A phenylalanine in a loop, set between a methionine and a lysine, marks the site considered here, on a DUF1878 domain-containing protein from an unclassified Exiguobacterium. All structures and binding effects described below were computed, not measured.

Target sequence: MQKELELLKYQITLLKQMVNIDEMPFNDFLIDHDISKEQHKWIIDVMKILNYRFSYVKDSTDDYYNSVTDQFLEDYQFTGIDFNQFFEIKLPTFKEFDAVISKNLPADMENLYILTVMKNQKMFKELCTHLIDDSKN

Starting binder, a 73-residue minibinder: MLELAIEYLDALEERIEEVREQVEEAKEDGDEEALSKLKAELFKLNMVKNMVDVAIGLADDDMFLKVYKQYGQ

Predicted structure:
Amino acid sequence: MQKELELLKYQITLLKQMVNIDEMPFNDFLIDHDISKEQHKWIIDVMKILNYRFSYVKDSTDDYYNSVTDQFLEDYQFTGIDFNQFFEIKLPTFKEFDAVISKNLPADMENLYILTVMKNQKMFKELCTHLIDDSKN
Amino acid sequence: MLELAIEYLDALEERIEEVREQVEEAKEDGDEEALSKLKAELFKLNMVKNMVDVAIGLADDDMFLKVYKQYGQ
């Protein structure tokens, strides 16, 4: 068991050398910070909600939102977190992102860095740009 | 598959910007019929873009392929 785990860690190191991690900085972040599959899904699900809110505010066109928030609650109702304000259709802020995403991530996580590596990997580009800019205010 | 998803995402973003410009033109012209059709198109584009963003974010090729097969052609 321990010998197999050490071999897997070594093989992962070799695979990282075979890929251009500068083009995949979010995936590199997930690996370097030991982010679990469940924490990975949490990050993406938080961004999904914020992205729908952002699109609605910007374009005033989204009728799909209730089905998205119902699915989010089904997945995360077990946490006991009150998401009522998180679902309000308002322009997302960095402080809101920082407070919510931290609830299911390791302590001491630099959440602005998460936005930076996601943007650099072309994920949620407009939303990430907005939240990074908002963090400077 | 990631290259195709990024190319599709880029195409969606370009089309969304084109439709946003057309929405502003329809507003200036007072063309309510065009405005209604353009807002419906913008809704679909934003919905598909969010689905693609999520699929890329989760590295879920099956999710991407389902979205691409339904909306990409």
């Amino acid at each position: 068991m321990q010998k197999e785990l050490e071999l897997l860690k070594y093989q992962i190191t070799l695979l990282k050398q075979m890929v251009n991690i500068d083009e995949m900085p979010f995936n590199d972040f997930l690996i370097d910070h030991d982010i679990s599959k469940e924490q990975h899904k949490w990050i993406i699900d938080v961004m999904k909600i914020l992205n729908y809110r952002f699109s609605y505010v910007k374009d005033s066109t989204d009728d799909y939102y209730n089905s998205v928030t119902d699915q989010f609650l089904e997945d995360y109702q077990f946490t006991g977190i009150d998401f009522n304000q998180f679902f309000e259709i308002k322009l997302p802020t960095f402080k809101e992102f920082d407070a919510v995403i931290s609830k299911n991530l390791p302590a001491d996580m630099e959440n602005l860095y998460i936005l930076t590596v996601m943007k650099n990997q072309k994920m949620f580009k407009e939303l990430c740009t907005h939240l990074i800019d908002d963090s400077k205010n | 598959m990631l290259e195709l998803a990024i190319e599709y995402l880029d195409a969606l973003e370009e089309r969304i910007e084109e439709v946003r410009e057309q929405v502003e033109e329809a507003k200036e012209d007072g063309d309510e019929e065009a405005l209604s059709k353009l807002k419906a198109e913008l809704f679909k584009l934003n919905m598909v873009k969010n689905m693609v963003d999520v699929a890329i974010g989760l590295a879920d090729d099956d999710m991407f392929l389902k979205v691409y097969k339904q909306y990409g052609q």

The binder's first helix lay near target M24, K125 and E126, while its second ran from target Y64 past F124 to H40. Each step introduced mutations into the best binder so far, called the parent, which was replaced only when a variant improved on it.

In step 1, D53S was a large predicted loss for binding. In the second helix, binder D53 had packed against target F124 and hydrogen-bonded to its backbone. Serine is shorter and uncharged, and may have been too weak an anchor in this parent, since no reliable complex emerged.

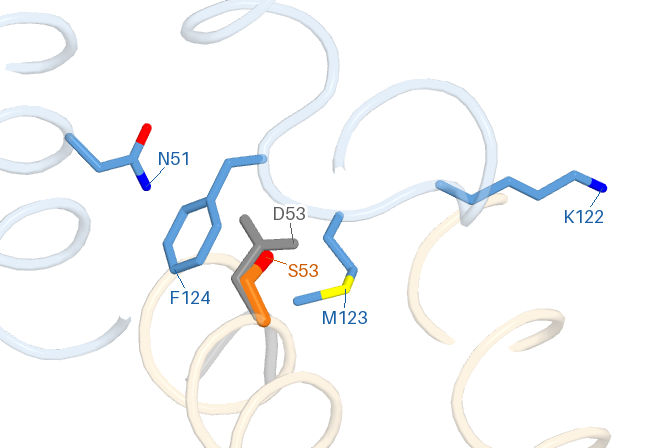
D53S near target N51, M123 and F124, overlaid on the parent's pose, with the old side chain gray, the new one orange and target residues blue. The close-ups each come from a single predicted structure, whose polar contacts are dashed; the description keeps to bonds found in a majority of the models.

The R20F, L58Q variant of step 2 was predicted to engage the target far less strongly than the parent. Binder R20 had formed salt bridges with target D59 and E126, and binder L58 had rested against target K41 and I44. Losing either the charge or the hydrophobic contact could explain why no convincing binding mode remained.

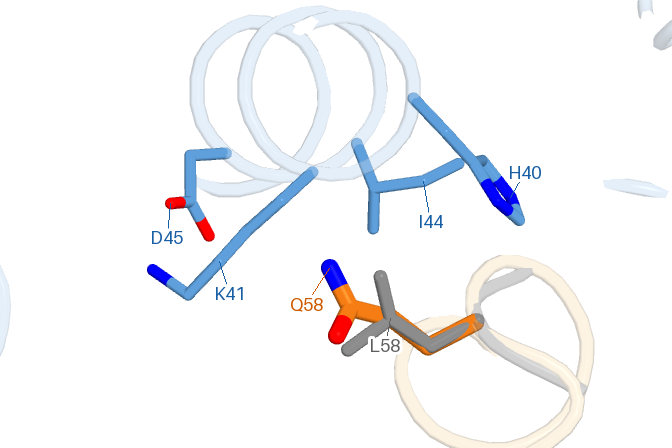
L58Q near target H40, K41 and I44, overlaid on the parent's pose.

With E3Q and E13R, in step 3, the binder was expected to bind more tightly. Position 3 made no lasting contact before or after. Binder E13 had paired with target K125, whereas arginine paired with target E126 and hydrogen-bonded to the backbone of K122, despite the nearby positive charge of K125. Binder D10 lost its salt bridge, but K49 gained one to target E126, and binder I6 and I56 met target K122 and M123. This broader hold on the loop probably helped, and both mutations were kept.

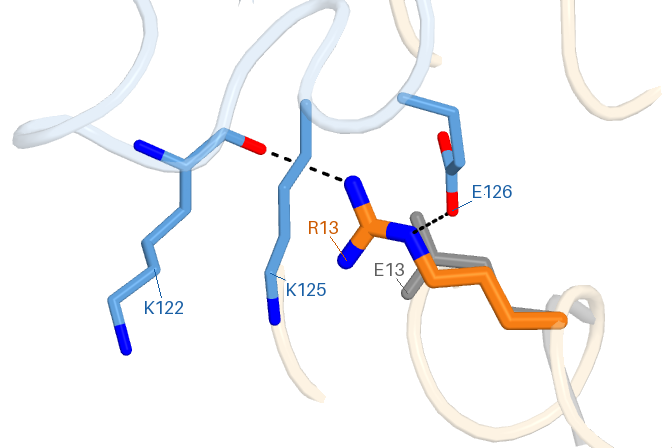
E13R with target K122, K125 and E126.

N46R, in step 4, was a severe setback for modelled binding. Binder N46, in the second helix, had packed against target S55 and hydrogen-bonded to target D59. Arginine can pair with aspartate, but it may have been too long for this spot, and the variant could not be placed reliably.

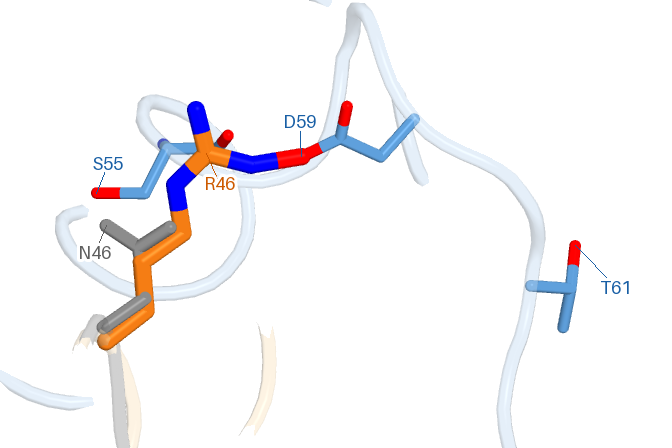
N46R with target S55, D59 and T61.

In step 5, the variant carrying R20Y, M47E and D53E engaged the target much more weakly in the prediction. Binder Y20 lost the salt bridge to target D59. Binder E47 still touched target Y64 but approached D62, and binder E53 kept the aspartate's hydrogen bonds but approached target E126. Removing a positive charge and placing carboxylates beside acidic residues probably worked together against binding.

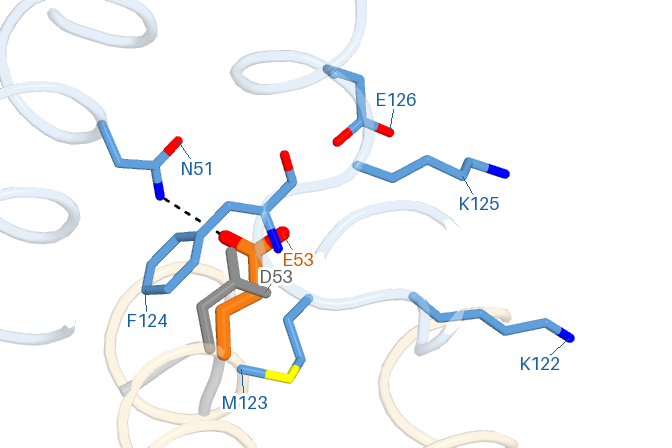
D53E with target N51, F124 and E126.

With A59N alone, step 6 gave tighter predicted binding. The alanine, in a binder loop just beyond the second helix, had made no steady contact. Asparagine's amide hydrogen-bonded to target N27, plausibly securing this edge of the interface, and the variant became the parent.

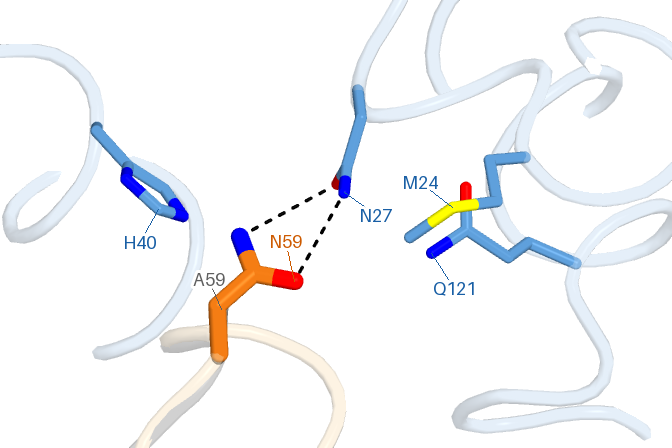
A59N with target M24, N27 and H40.

Step 7 introduced D53S into this parent, and it was a large computed loss. Binder D53 had again held target F124 by packing and a backbone hydrogen bond, and with serine no dependable complex formed. The added bond to target N27 apparently could not compensate.

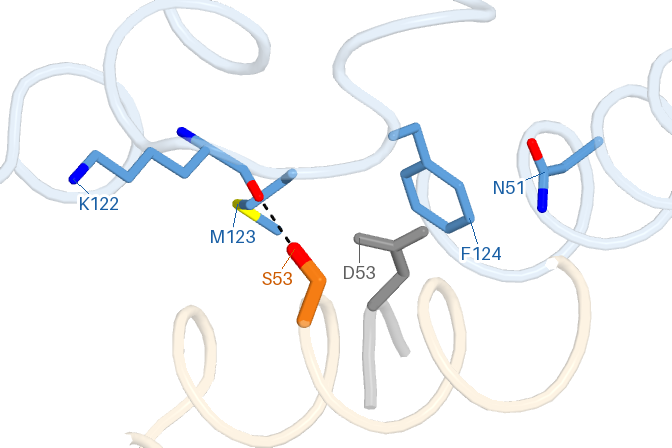
D53S with target N51, M123 and F124.

The N46R variant of step 8 was predicted to engage the target far less strongly than the parent. Replacing the compact amide that met target S55 and D59 once more left the binding mode unresolved, consistent with a poor fit for the longer side chain.

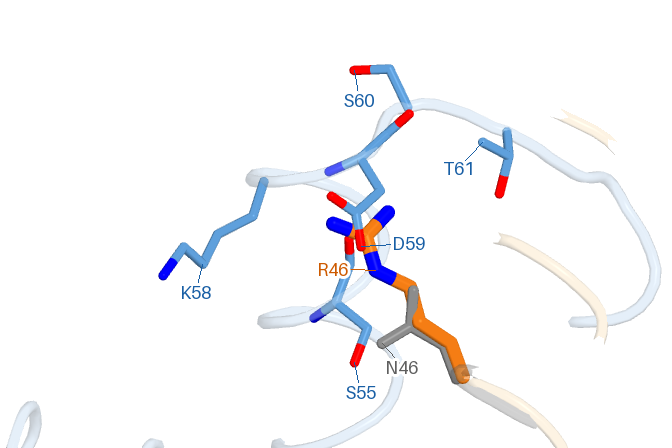
N46R near target S55, D59 and T61, overlaid on the parent's pose.

With I6W, R13D and D53S, in step 9, the binder was expected to bind more tightly. In the first helix, I6 had touched only target K122, whereas tryptophan spread across target E23, Q121 and K122 and hydrogen-bonded to the Q121 backbone. Binder D13 paired with target K125, which arginine would have repelled, and binder R20 picked up the salt bridge to target E126. Binder S53 kept the bond to the target F124 backbone and also packed against M123.

All three mutations were carried forward. Serine had been harmful alone, so its acceptance here suggested support from the changes in the first helix, although no single mutation could be credited.

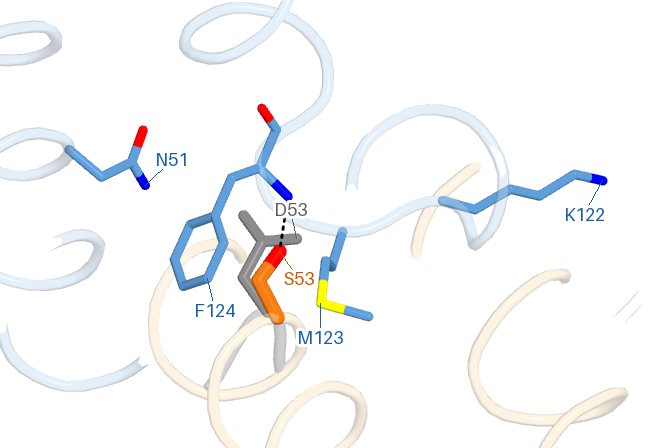
D53S with target K122, M123 and F124.

In step 10, W6F, F43S and N46R together were a heavy loss for predicted binding. Binder F6 gave up target E23 and the hydrogen bond to Q121. Binder F43 had covered target Y56, T61, D62 and Y64, but serine only grazed D62. Binder R46 formed a salt bridge with target D59, which apparently did not repay the lost packing.

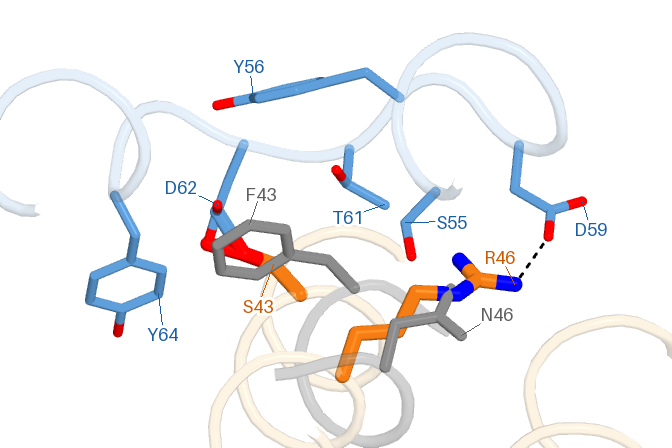
F43S and N46R with target Y56, D59, T61 and Y64.

The L9A, N50A variant of step 11 engaged the target far less strongly in the model. Binder L9 had only brushed target K122, but binder N50 had packed against target N51 and Y52 and hydrogen-bonded to the K48 backbone. Alanine cannot make that side-chain bond, a likely reason that no credible complex was found, though L9 may also have supported the fold.

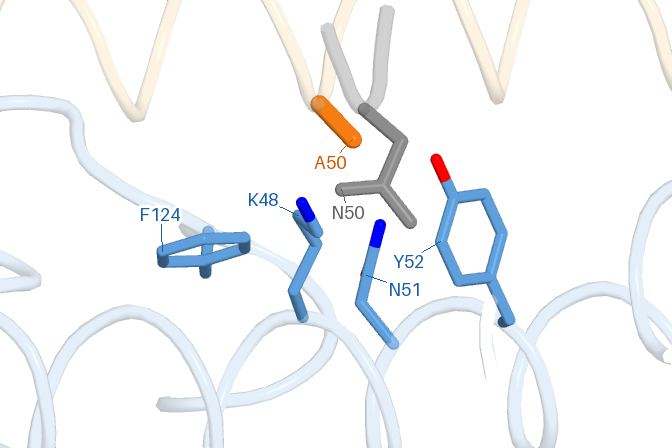
N50A with target K48, N51 and Y52.

With R20K, L42R and N59L, in step 12, predicted binding was much looser. Lysine kept the charge of binder R20 but not the broad guanidinium group that had bridged target D59 and E126. Arginine replaced a leucine packed against target D59 and T61, and binder L59 could not hydrogen-bond to target N27. With no trustworthy structure, the cost could not be apportioned.

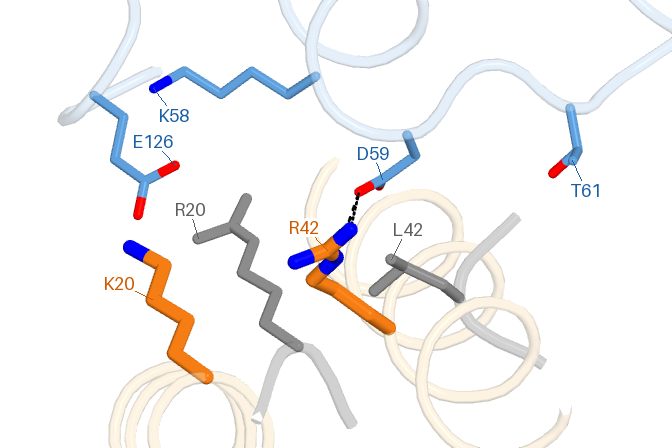
R20K and L42R with target K58, D59, T61 and E126.

F43S with N46R, in step 13, was a large computed loss. Binder R46 paired with target D59 and hydrogen-bonded to the S55 backbone, while binder S43 merely skimmed target T61 through Y64. Binder W6 was intact this time, so these two mutations sufficed to do the damage.

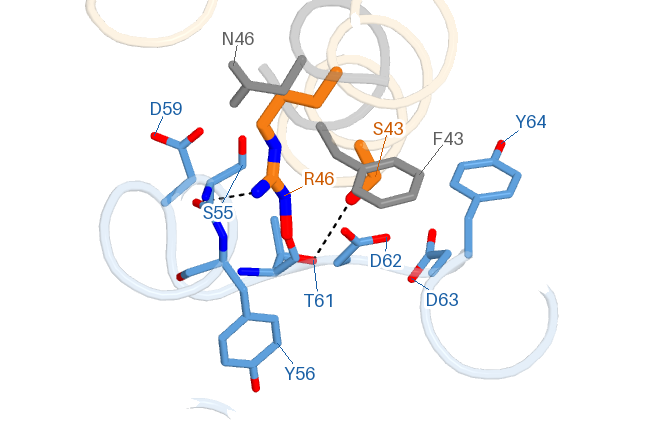
F43S and N46R with target S55, D59, T61 and Y64.

In step 14, the K49R, G57Q variant was predicted to engage the target much more weakly. Binder K49 had paired with target E126, and the backbone of binder G57 had hydrogen-bonded to target H40. The binder now sat differently, with R49 unengaged and Q57 against target Q121 and M123. Glycine may have allowed a close approach that glutamine obstructed.

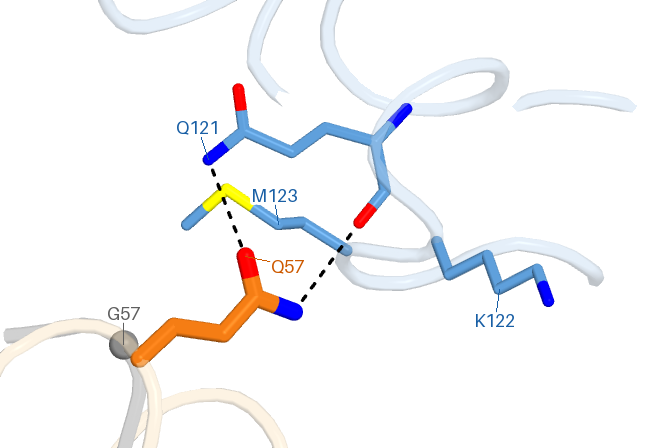
G57Q with target Q121, K122 and M123, the old binder overlaid on the new pose.

With K39E, L42F and K49H, in step 15, the binder was expected to bind far more loosely. Binder K39 had lain at the fringe of target D59, S60 and T61, with binder L42 packed alongside. No stable placement emerged, perhaps because glutamate repelled target D59 or phenylalanine crowded it. Histidine, usually neutral, was also a poor partner for target E126.

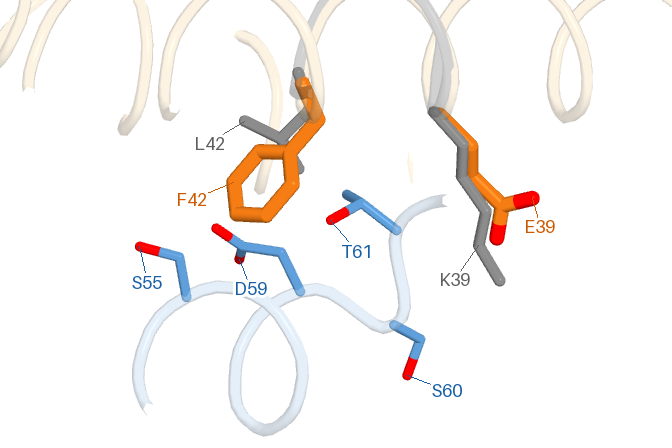
K39E and L42F near target D59, S60 and T61, overlaid on the parent's pose.

F43R, in step 16, was essentially neutral for predicted binding. Arginine lost the ring's contacts with target Y56 and Y64, but still packed along target T61 and D62 and added a salt bridge to D63. Charge pairing seemed to offset aromatic packing, and the parent was retained.

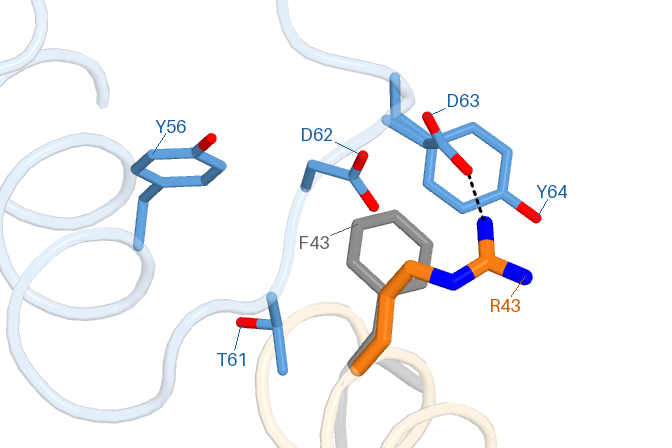
F43R with target T61, D62, D63 and Y64.

The W6Y, L42Y, K49E variant of step 17 engaged the target less strongly in the prediction. Binder Y6 hydrogen-bonded to target Q121 but lost E23, and binder E49 lost the salt bridge to target E126. Binder Y42 gained a hydrogen bond to target D59 while binder N46 lost its own, suggesting competition for that carboxylate. Binder L2 also left target M24.

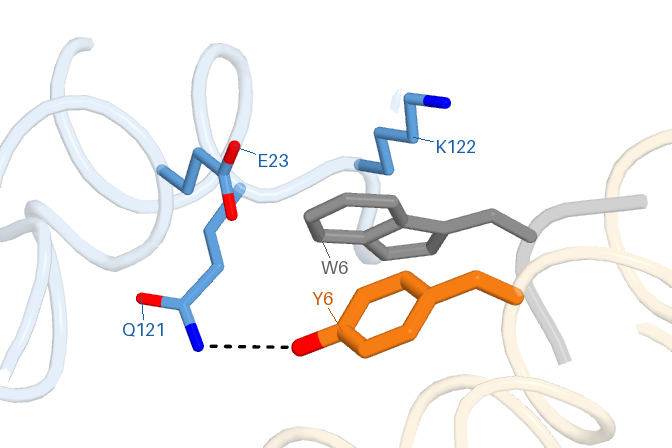
W6Y with target E23, Q121 and K122.

With W6F and K49E, in step 18, the binder was predicted to bind about as well as the parent, which stayed in place. Binder F6 still packed against target Q121 and K122, without the hydrogen bond. Binder E49 exchanged the salt bridge for a hydrogen bond to target N51, and binder D10 paired with target K122. Neither tryptophan nor lysine was therefore indispensable, which pointed to one or both tyrosines as the difficulty in step 17.

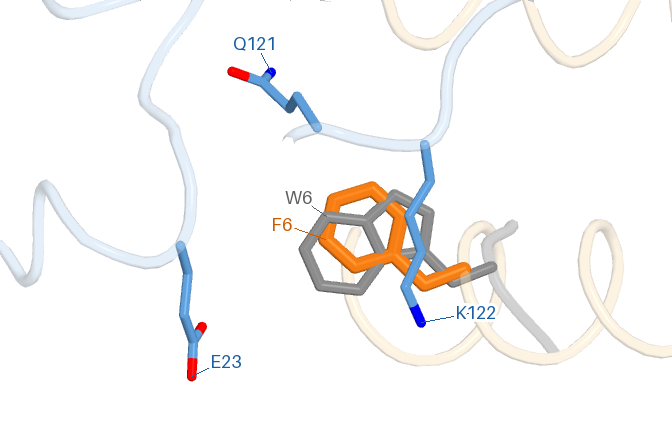
W6F with target E23, Q121 and K122.

In step 19, K39Y, S53W and L58P were a large loss for modelled binding, and no reliable complex formed. Binder K39 had been peripheral, but tryptophan was probably too bulky for the place serine occupied against target M123 and F124. Proline replaced a leucine resting on target I44 and may have distorted the end of the helix.

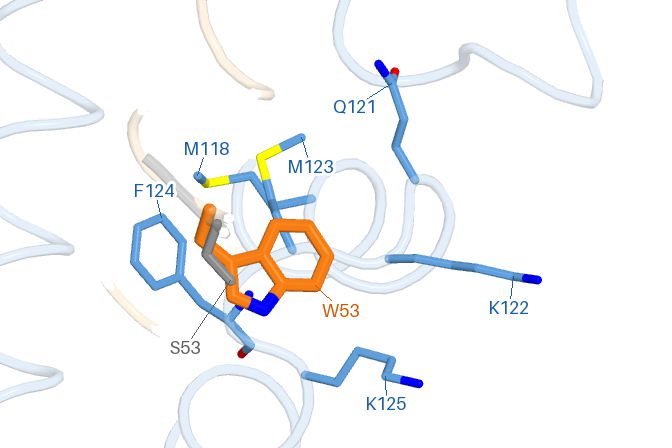
S53W near target K122, M123 and F124, overlaid on the parent's pose.

The best design was that of step 9. It differed from the start by E3Q, I6W, E13D, D53S and A59N, and was predicted to bind far better, through a confidently modelled interface.

Final binder: MLQLAWEYLDALDERIEEVREQVEEAKEDGDEEALSKLKAELFKLNMVKNMVSVAIGLNDDDMFLKVYKQYGQ

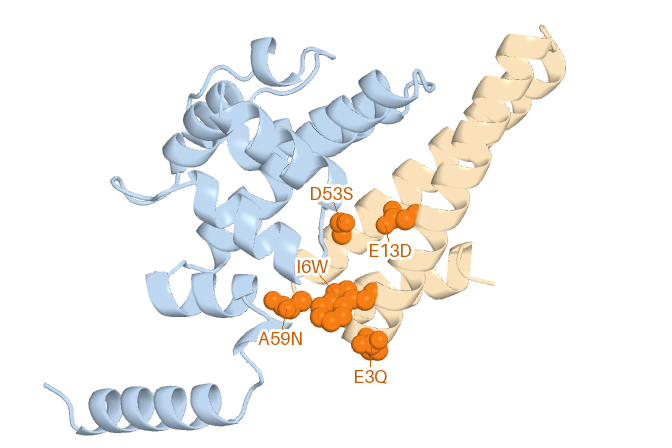
The final complex, with the target pale blue, the binder pale orange and side chains that differ from the start as orange spheres.

The predictions favor a binder that holds the target's Q121 to E126 stretch with both helices. This means an aromatic residue at binder position 6, tryptophan or, alongside K49E, phenylalanine, and a compact hydrogen-bonding residue at 53 against target F124. Serine served there only together with W6 and D13. An acid at binder position 13 suits target K125, although arginine can turn to E126 instead, and arginine at 20 spans target D59 and E126.

Elsewhere, the predictions favor asparagines at binder positions 46, 50 and 59, facing target D59, K48 and N27 respectively. They favor leucine at 42 and 58, glycine at 57, and a large side chain at 43, either phenylalanine or arginine. They disfavor arginine at 46 and, on the less certain evidence of combined mutations, serine at 43, bulk at 42, 53 or 57, proline at 58, and added carboxylates beside target D59 and D62.